# Designing a nanobody against DnaJ

The target is the chaperone protein DnaJ from Eubacteriales, possibly a single domain of it.

Target sequence: MDPYKVLGVSENASTEEIKRAYKNILNEYSRDGKPFSSRPLAEDVLNDANMAYDLLLNGGIYKEIRSYIDNNNISIAESKLNLLDLQNSAEWNYLMGFVYFKKGWFDQGIQHILKSTDLDPDNEEYLDTLDTLRKRSNEIANYYKKTNQNTPPQSGMNLCGGGGNPSGGSSGMC

Starting nanobody, numbered sequentially along the chain: DVQLQASGGGSVQAGGSLRLSCVASQNILSLKSMGWYRQVPGSQRERVALIKSHLILYAGSVEGRFTISRDNAKNSIYLQMNNLKPEDSAVYYCRARLSRAYWGQGTQVTVSS

Predicted complex (target, then binder):
């Protein structure tokens, strides 16, 4: 998306102009029960405005957090995400998902990735990640079925990739 | 602006099939994504199926039963709905994304037990 176009501001808009434009959109659509057939849903307009605002205000910090995750500085990345605490941000949820994956909390990581695709259903990166997770989960399940034909397959409670426990335990889906 | 015309709804008994169609007013190759959503009165719209480039995603409740497809020559997407259940009863909307989301007017699907 083009966040400047979504908020109806110039690319040279000040932070105050961006905040004012966002506030105006919230005021117009949060009180609006207007009937329509050809108008966009208020929920869609508000979601697009929220994403545009988040990108313009927090895009720099998200880029920094991505760098920390890429460099395996997960503790710093998590601290910055928790300070933002933007549970309705698609990007925030996406990055929290990777933090959870790196910590070995795969179910929570998957839930955050899923939420990011609900908040931004057109984001190709988020959709590709969700598709990869689905394919990897299926490959793991099929592998255990073929390898352990005489034992019940373990259903996907945890995915491989970050479990640092040498003992193996019940997380042996990897 | 993108105009979307959804059709193909109707009444069927459980286990039946329906095929929904959605025609776009412009070349669907210029759209970022298209999909199907459904809404039961008093609830939020829920995503049923999404198609974006070669990526296809389904809601878990319909996976294996529903198939989304597209026909670029007809500027259309389709939703083949097999093994329909009463809980599939809803108004089905097609959605397209360009600079923003655009919605069709919806088509009613009713599945009786």
């Amino acid at each position: 998306m083009d966040p400047y176009k979504v908020l109806g501001v110039s690319e040279n808009a000040s932070t105050e102009e961006i905040k004012r434009a966002y506030k105006n959109i919230l005021n117009e659509y949060s009180r609006d029960g207007k009937p329509f057939s050809s108008r966009p849903l208020a929920e869609d307009v508000l979601n697009d405005a929220n994403m545009a605002y988040d990108l313009l205000l927090n895009g720099g910090i998200y880029k920094e957090i991505r760098s920390y995750i890429d460099n395996n500085n997960i503790s710093i990345a998590e601290s910055k995400l928790n300070l933002l605490d933007l549970q309705n941000s698609a990007e925030w949820n996406y990055l929290m998902g990777f933090v959870y994956f790196k910590k070995g909390w795969f179910d929570q990581g998957i839930q955050h990735i899923l939420k990011s695709t609900d908040l931004d259903p057109d984001n190709e990166e988020y959709l590709d990640t969700l598709d990869t997770l689905r394919k990897r989960s299926n490959e793991i399940a099929n592998y255990y079925k073929k390898t352990n034909q005489n034992t019940p397959p373990q259903s996907g409670m945890n995915l491989c990739g970050g479990g640092g426990n040498p003992s193996g335990g019940s997380s042996g889906m990897c | 602006d993108v105009q979307l015309q959804a059709s193909g709804g109707g009444s069927v008994q459980a286990g039946g099939s329906l095929r929904l169609s959605c025609v776009a007013s412009q070349n669907i190759l210029s759209l970022k994504s298209m999909g199907w959503y459904r809404q039961v009165p008093g609830s939020q719209r829920e995503r049923v199926a999404l198609i974006k480039s070669h990526l296809i995603l389904y809601a878990g409740s319909v996976e294996g039963r529903f198939t989304i497809s597209r026909d670029n020559a007809k500027n259309s997407i389709y939703l083949q709905m097999n093994n329909l259940k009463p809980e599939d009863s809803a108004v089905y909307y097609c959605r397209a994304r360009l600079s923003r989301a655009y919605w069709g007017q919806g088509t009613q699907v009713t599945v009786s037990s």

Every structure here is computed, and every outcome comes from comparing predicted interfaces, not from measurement.

## Design 1

Is the prediction better, worse or a tie for S to A at position 33 (CDR1), L to P at 55 and Y to R at 58 (CDR2), and R to T at 97 (CDR3)?

Result: Far worse than the parent sequence, the best design so far. No reliable pose emerges. Among other changes, A33 and T97 cannot reproduce the hydrogen bond and salt bridge to target D122, which may contribute.

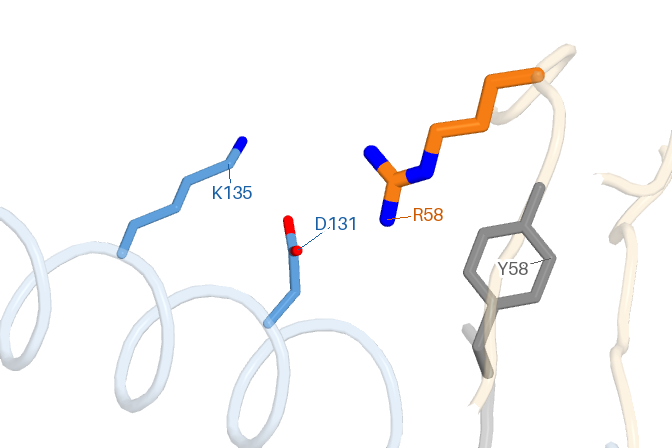
Y to R at position 58, overlaid on the parent pose near D131 and K135, with the old side chain gray, the new orange and target residues blue. Here and below, any dashes link polar atoms that lie close in one sampled model; the text follows the consensus of the predictions, so the two can differ.

## Design 2

Is affinity predicted to fall with L to I at position 55, L to E at 57, and, in CDR3, R to K at 95 and R to I at 100?

Result: Yes, sharply, and the pose is uncertain. Binder L57 lies against target L127 and L130, plausibly a poor place for a charge, though no substitution is isolated.

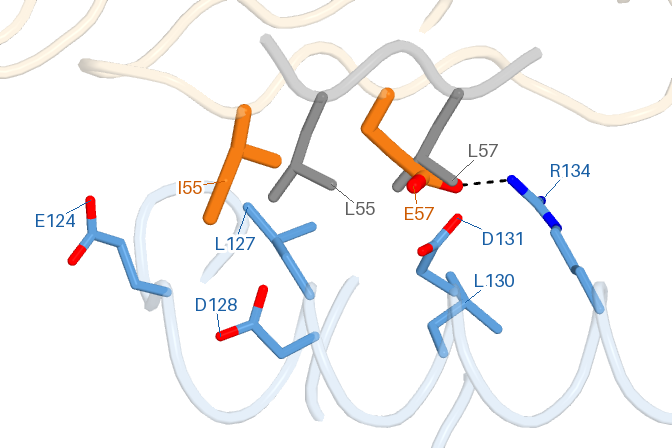
L to E at position 57 and L to I at 55, near target L127, L130 and D131.

## Design 3

Which word describes the predicted effect of L to F at position 31 (CDR1), S to N at 53 (CDR2) and L to S at 98 (CDR3)?

Result: Decline, with no dependable pose. None of the original residues steadily touches the target, so contacts offer no explanation.

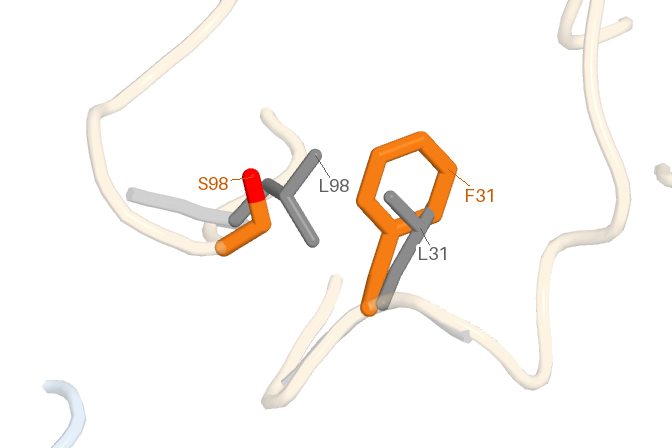
L to F at position 31 and L to S at 98, overlaid on the parent pose, with no target residue nearby.

## Design 4

Which tag fits the prediction for R to Y at position 100: better, worse or tie?

Result: Better. Binder R100 has no lasting contact, whereas Y100 rests against target P40, and aromatic rings often pair well with proline. Binder L57 also reaches target D131. This design becomes the parent sequence.

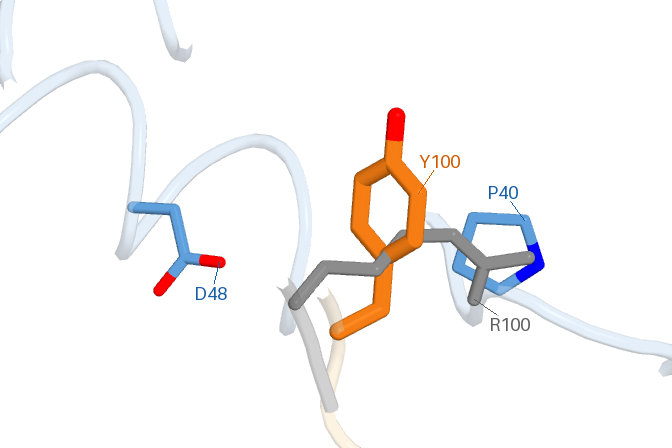
R to Y at position 100, near target P40 and D48.

## Design 5

Does Y to F at position 100 lose predicted affinity?

Result: Yes, a great deal, and the binder cannot be placed reliably. Only a hydroxyl is removed. A polar tip may matter here, but Y100's packing on target P40 does not explain the drop.

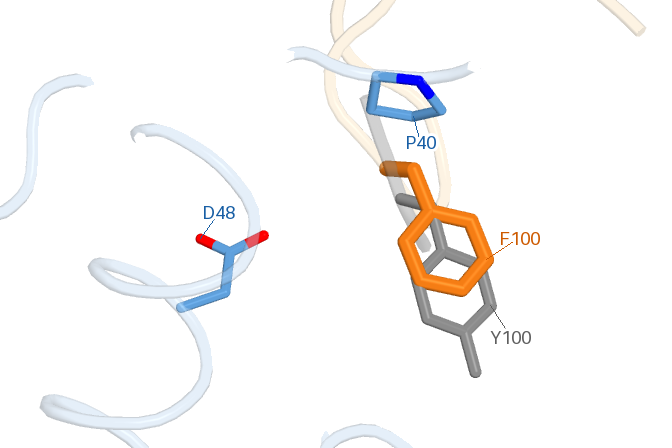
Y to F at position 100, near target P40 and D48.

## Design 6

What is the predicted consequence of L to I at position 57?

Result: None to speak of. This binder position trades target L127 and D131 for L130, while binder K52 gains target L127 and the backbone of binder V2 hydrogen-bonds to target R39. The changes seem to balance, and the parent sequence stays.

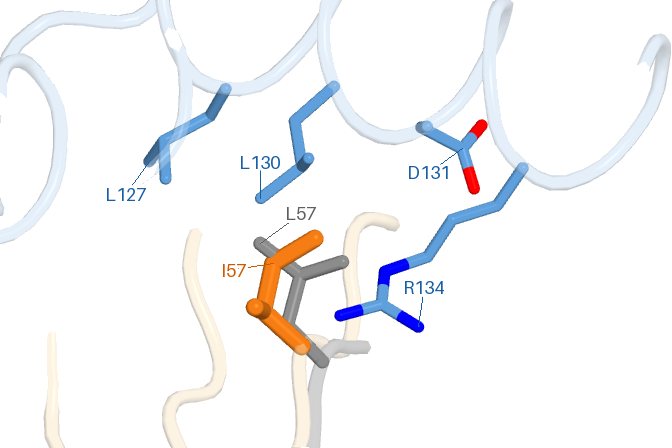
L to I at position 57, near target L127, L130 and D131.

## Design 7

Should we expect better, worse or a tie from S to L at position 33, L to K at 50 (CDR2), L to F at 55 and R to K at 97?

Result: Far worse, without a credible pose. L33 cannot supply serine's hydrogen bond to target D122, and K50 puts a charge where leucine meets target L127. Either could contribute.

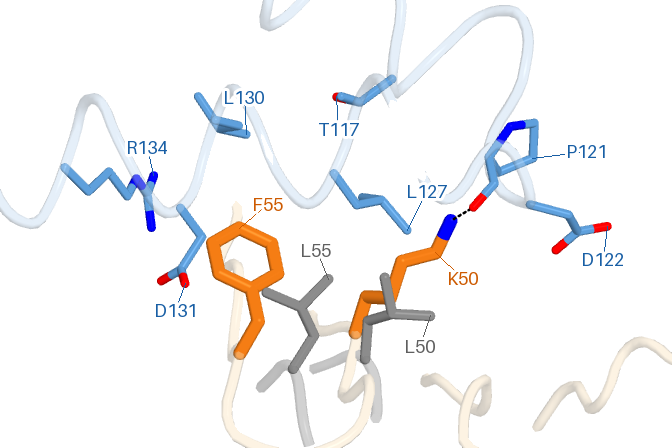
L to F at position 55 and L to K at 50, near target T117, L127 and D131.

## Design 8

Is R to P at position 97 predicted to cost affinity?

Result: Yes, heavily, and no clear pose remains. Binder R97 forms salt bridges with target D48 and D122 and also packs on D122. Proline has little reach and restricts the backbone, so it may distort CDR3.

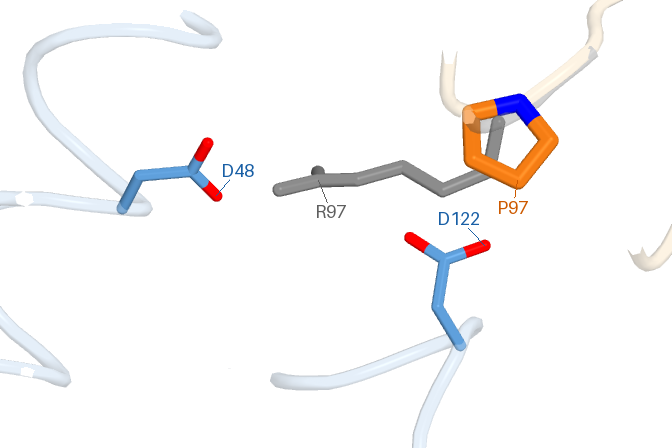
R to P at position 97, overlaid on the parent pose near target D48 and D122.

## Design 9

What verdict sums up the prediction for K to Y at position 52, S to K at 53 and H to K at 54, all in CDR2, with R to F at 97?

Result: Improvement. The pose shifts. Where K52 packs only on target E124, Y52 covers E124, L127 and D128 and hydrogen-bonds to D128. Previously unengaged, position 53 now forms a salt bridge with D128, while K54 grazes target D131 and R134. F97 gives up arginine's salt bridges but still packs on target D122.

Binder K32 gains a salt bridge to target E124, and binder R45 a backbone hydrogen bond to target E43. Binder S33, L55 and L57 lose target D122, D128 and L127, respectively. A closer fit to the acidic helix is a likely explanation, but the credit cannot be divided. All four substitutions enter the parent sequence.

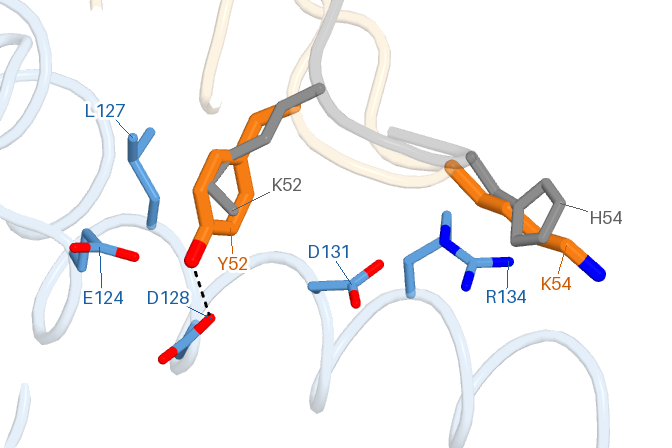
K to Y at position 52 and H to K at 54, near target E124, L127 and D128, with the old binder overlaid on the new pose.

## Design 10

Is S to D at position 99, in CDR3, predicted to be better, worse or a tie?

Result: Roughly a tie. The pose moves, but neither residue makes a steady contact, perhaps explaining why an acid is tolerated. The parent sequence keeps serine.

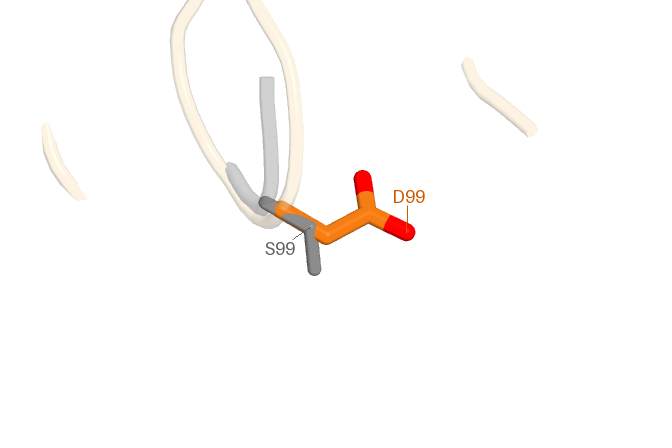
S to D at position 99, with no target residue nearby.

## Design 11

Does predicted affinity drop with L to V at position 50, Y to N at 52, L to T at 57 and R to K at 95?

Result: Yes, steeply, leaving no trustworthy pose. The smaller CDR2 side chains probably cover target L114, L127 and L130 less well, and lysine may not reproduce R95's salt bridge to target D122.

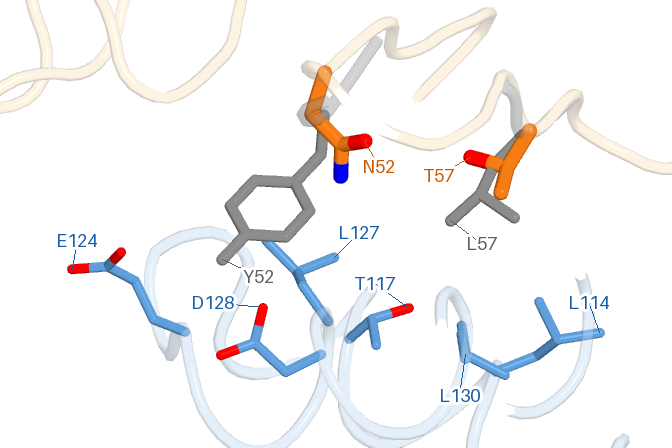
Y to N at position 52 and L to T at 57, overlaid on the parent pose near target L114, L127 and D128.

## Design 12

Which word fits the predicted effect of Y to K at position 52, K to W at 54, L to H at 55 and A to R at 101 (CDR3)?

Result: Decline, a large one, with the pose unresolved. Binder Y52 and L55 both cover target L127, so removing the ring and making the leucine polar may undermine that patch.

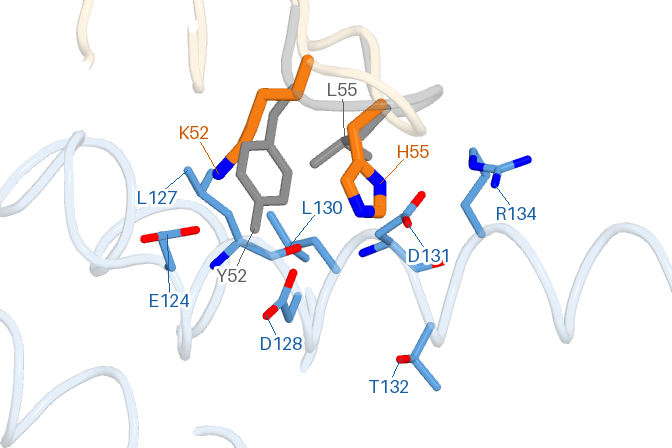
L to H at position 55 and Y to K at 52, overlaid on the parent pose near target L127, D128 and L130.

## Design 13

How would you tag the prediction for L to N at position 55: better, worse or tie?

Result: Far worse. Binder L55 packs on target L127, L130, D131 and R134, but N55 keeps only D131. The pose shifts, and binder K32 and R47 stop packing on target E124 and D118. A small polar amide appears unable to replace leucine's hydrophobic surface.

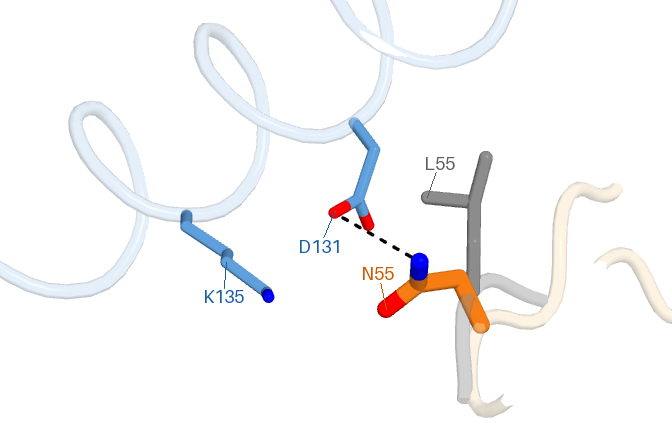
L to N at position 55, near target D131 and K135, with the old binder overlaid on the new pose.

## Design 14

Is affinity expected to suffer from L to P at position 50, L to Y at 55 and R to L at 95?

Result: Yes, badly, and no convincing pose is found. L95 cannot form a salt bridge with target D122, and both replaced leucines pack on target L127. Any of the three could be responsible.

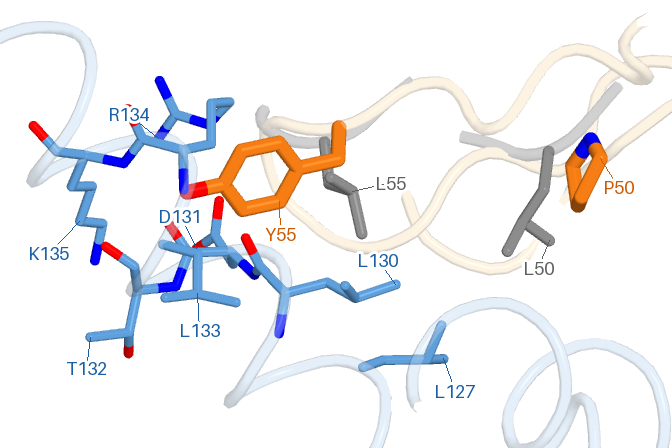
L to Y at position 55 and L to P at 50, overlaid on the parent pose near target L127, L130 and D131.

## Design 15

What is predicted for L to Y at position 50, Y to N at 52 and L to I at 57?

Result: Decline, and a severe one, with no settled pose. Since I57 is tolerated in design 6, suspicion falls on Y50 crowding target L127, or on N52 lacking the ring that spans target E124 to D128.

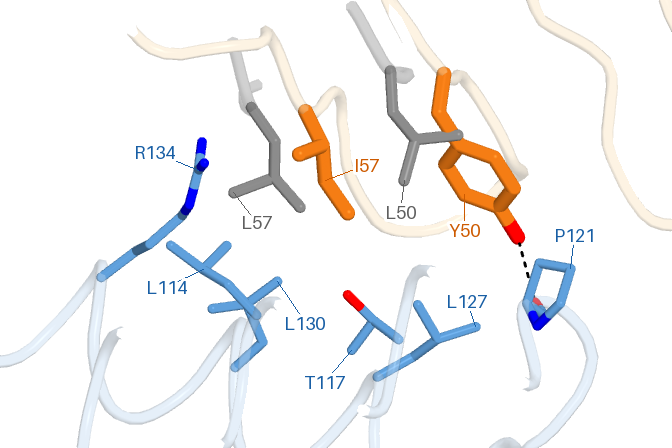
L to I at position 57 and L to Y at 50, near target L114, T117 and L127.

## Design 16

Is the forecast better, worse or a tie for Y to R at position 52, K to Q at 53, L to F at 55 and A to R at 101?

Result: Worse. R52 forms salt bridges with target E124 and D128, and R101 with target D44, D48 and D122. However, Q53 loses D128, F55 loses target R134, and binder K32 and R47 lose their salt bridges to target E124 and D118. The new charge pairs apparently do not make up for the displaced contacts.

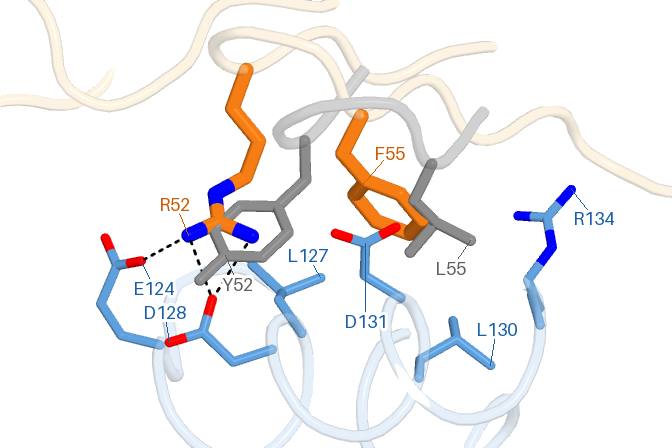
L to F at position 55 and Y to R at 52, near target E124, L127 and D128.

## Design 17

Does predicted affinity decrease with L to I at position 57, Y to R at 100 and A to P at 101?

Result: No, it rises. I57 keeps target L114 but releases L130. Y100 no longer has a steady contact in the parent pose, and R100 makes none either. Alanine at 101 brushes target D122, and proline brushes D44 as well. These contacts hardly explain the gain, though proline may steady CDR3. All three substitutions enter the parent sequence.

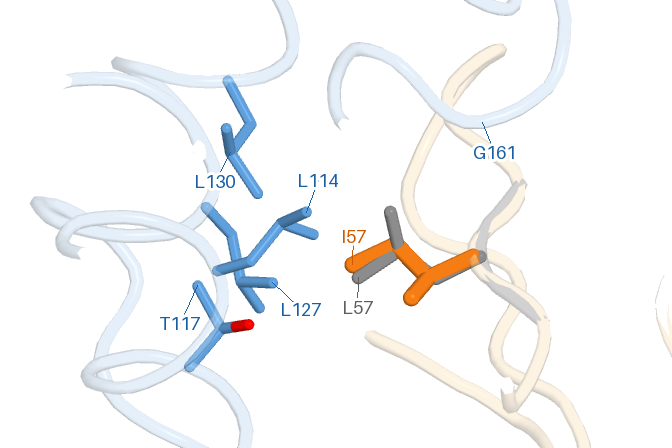
L to I at position 57, near target L114, L127 and L130, with the old binder overlaid on the new pose.

## Design 18

What verdict captures the prediction for K to L at position 54, Y to F at 58, R to N at 95 and F to M at 97?

Result: Decline, by a wide margin and without a reliable pose. Positions 54 and 58 have little or no contact, so the likelier cause lies at target D122, which binder R95 holds by a salt bridge and F97 by packing.

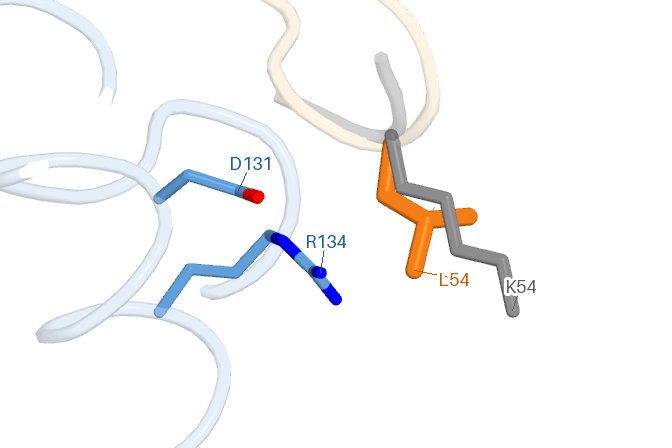
K to L at position 54, overlaid on the parent pose near target D131 and R134.

## What the target wants

Design 17 is the best overall, predicted to be far better than the start and to have a confident interface. It carries Y52, K53, K54, I57, F97 and P101, with position 100 back to arginine.

Final sequence: DVQLQASGGGSVQAGGSLRLSCVASQNILSLKSMGWYRQVPGSQRERVALIYKKLIIYAGSVEGRFTISRDNAKNSIYLQMNNLKPEDSAVYYCRAFLSRPYWGQGTQVTVSS

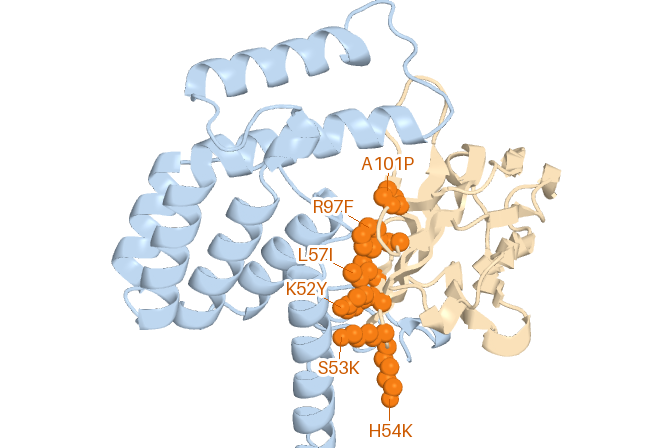
The final complex, with the target pale blue, the binder pale orange and side chains that differ from the start as orange spheres.

The predictions favor hydrophobic cover for the target's helical leucines: binder L55 on L127 and L130, and leucine or isoleucine at binder position 57 near L114. Beside them, binder Y52 offers both a ring for target L127 and hydrogen bonds to target E124 and D128.

Around this patch, they favor well-placed positive charges. Binder K32, K53 and R95 pair with target E124, D128 and D122, and framework R45 and R47 with target D44 and D118. Aromatic residues complete the interface, with binder F97 on target D122, and framework Y93 and W103 on target P40.

In the backgrounds tested, single substitutions argue against N55, P97 and F100. Every design that replaces binder L50 or R95 also fares far worse, although neither is changed alone. Finally, the predictions do not favor adding salt bridges at the expense of contacts already in place.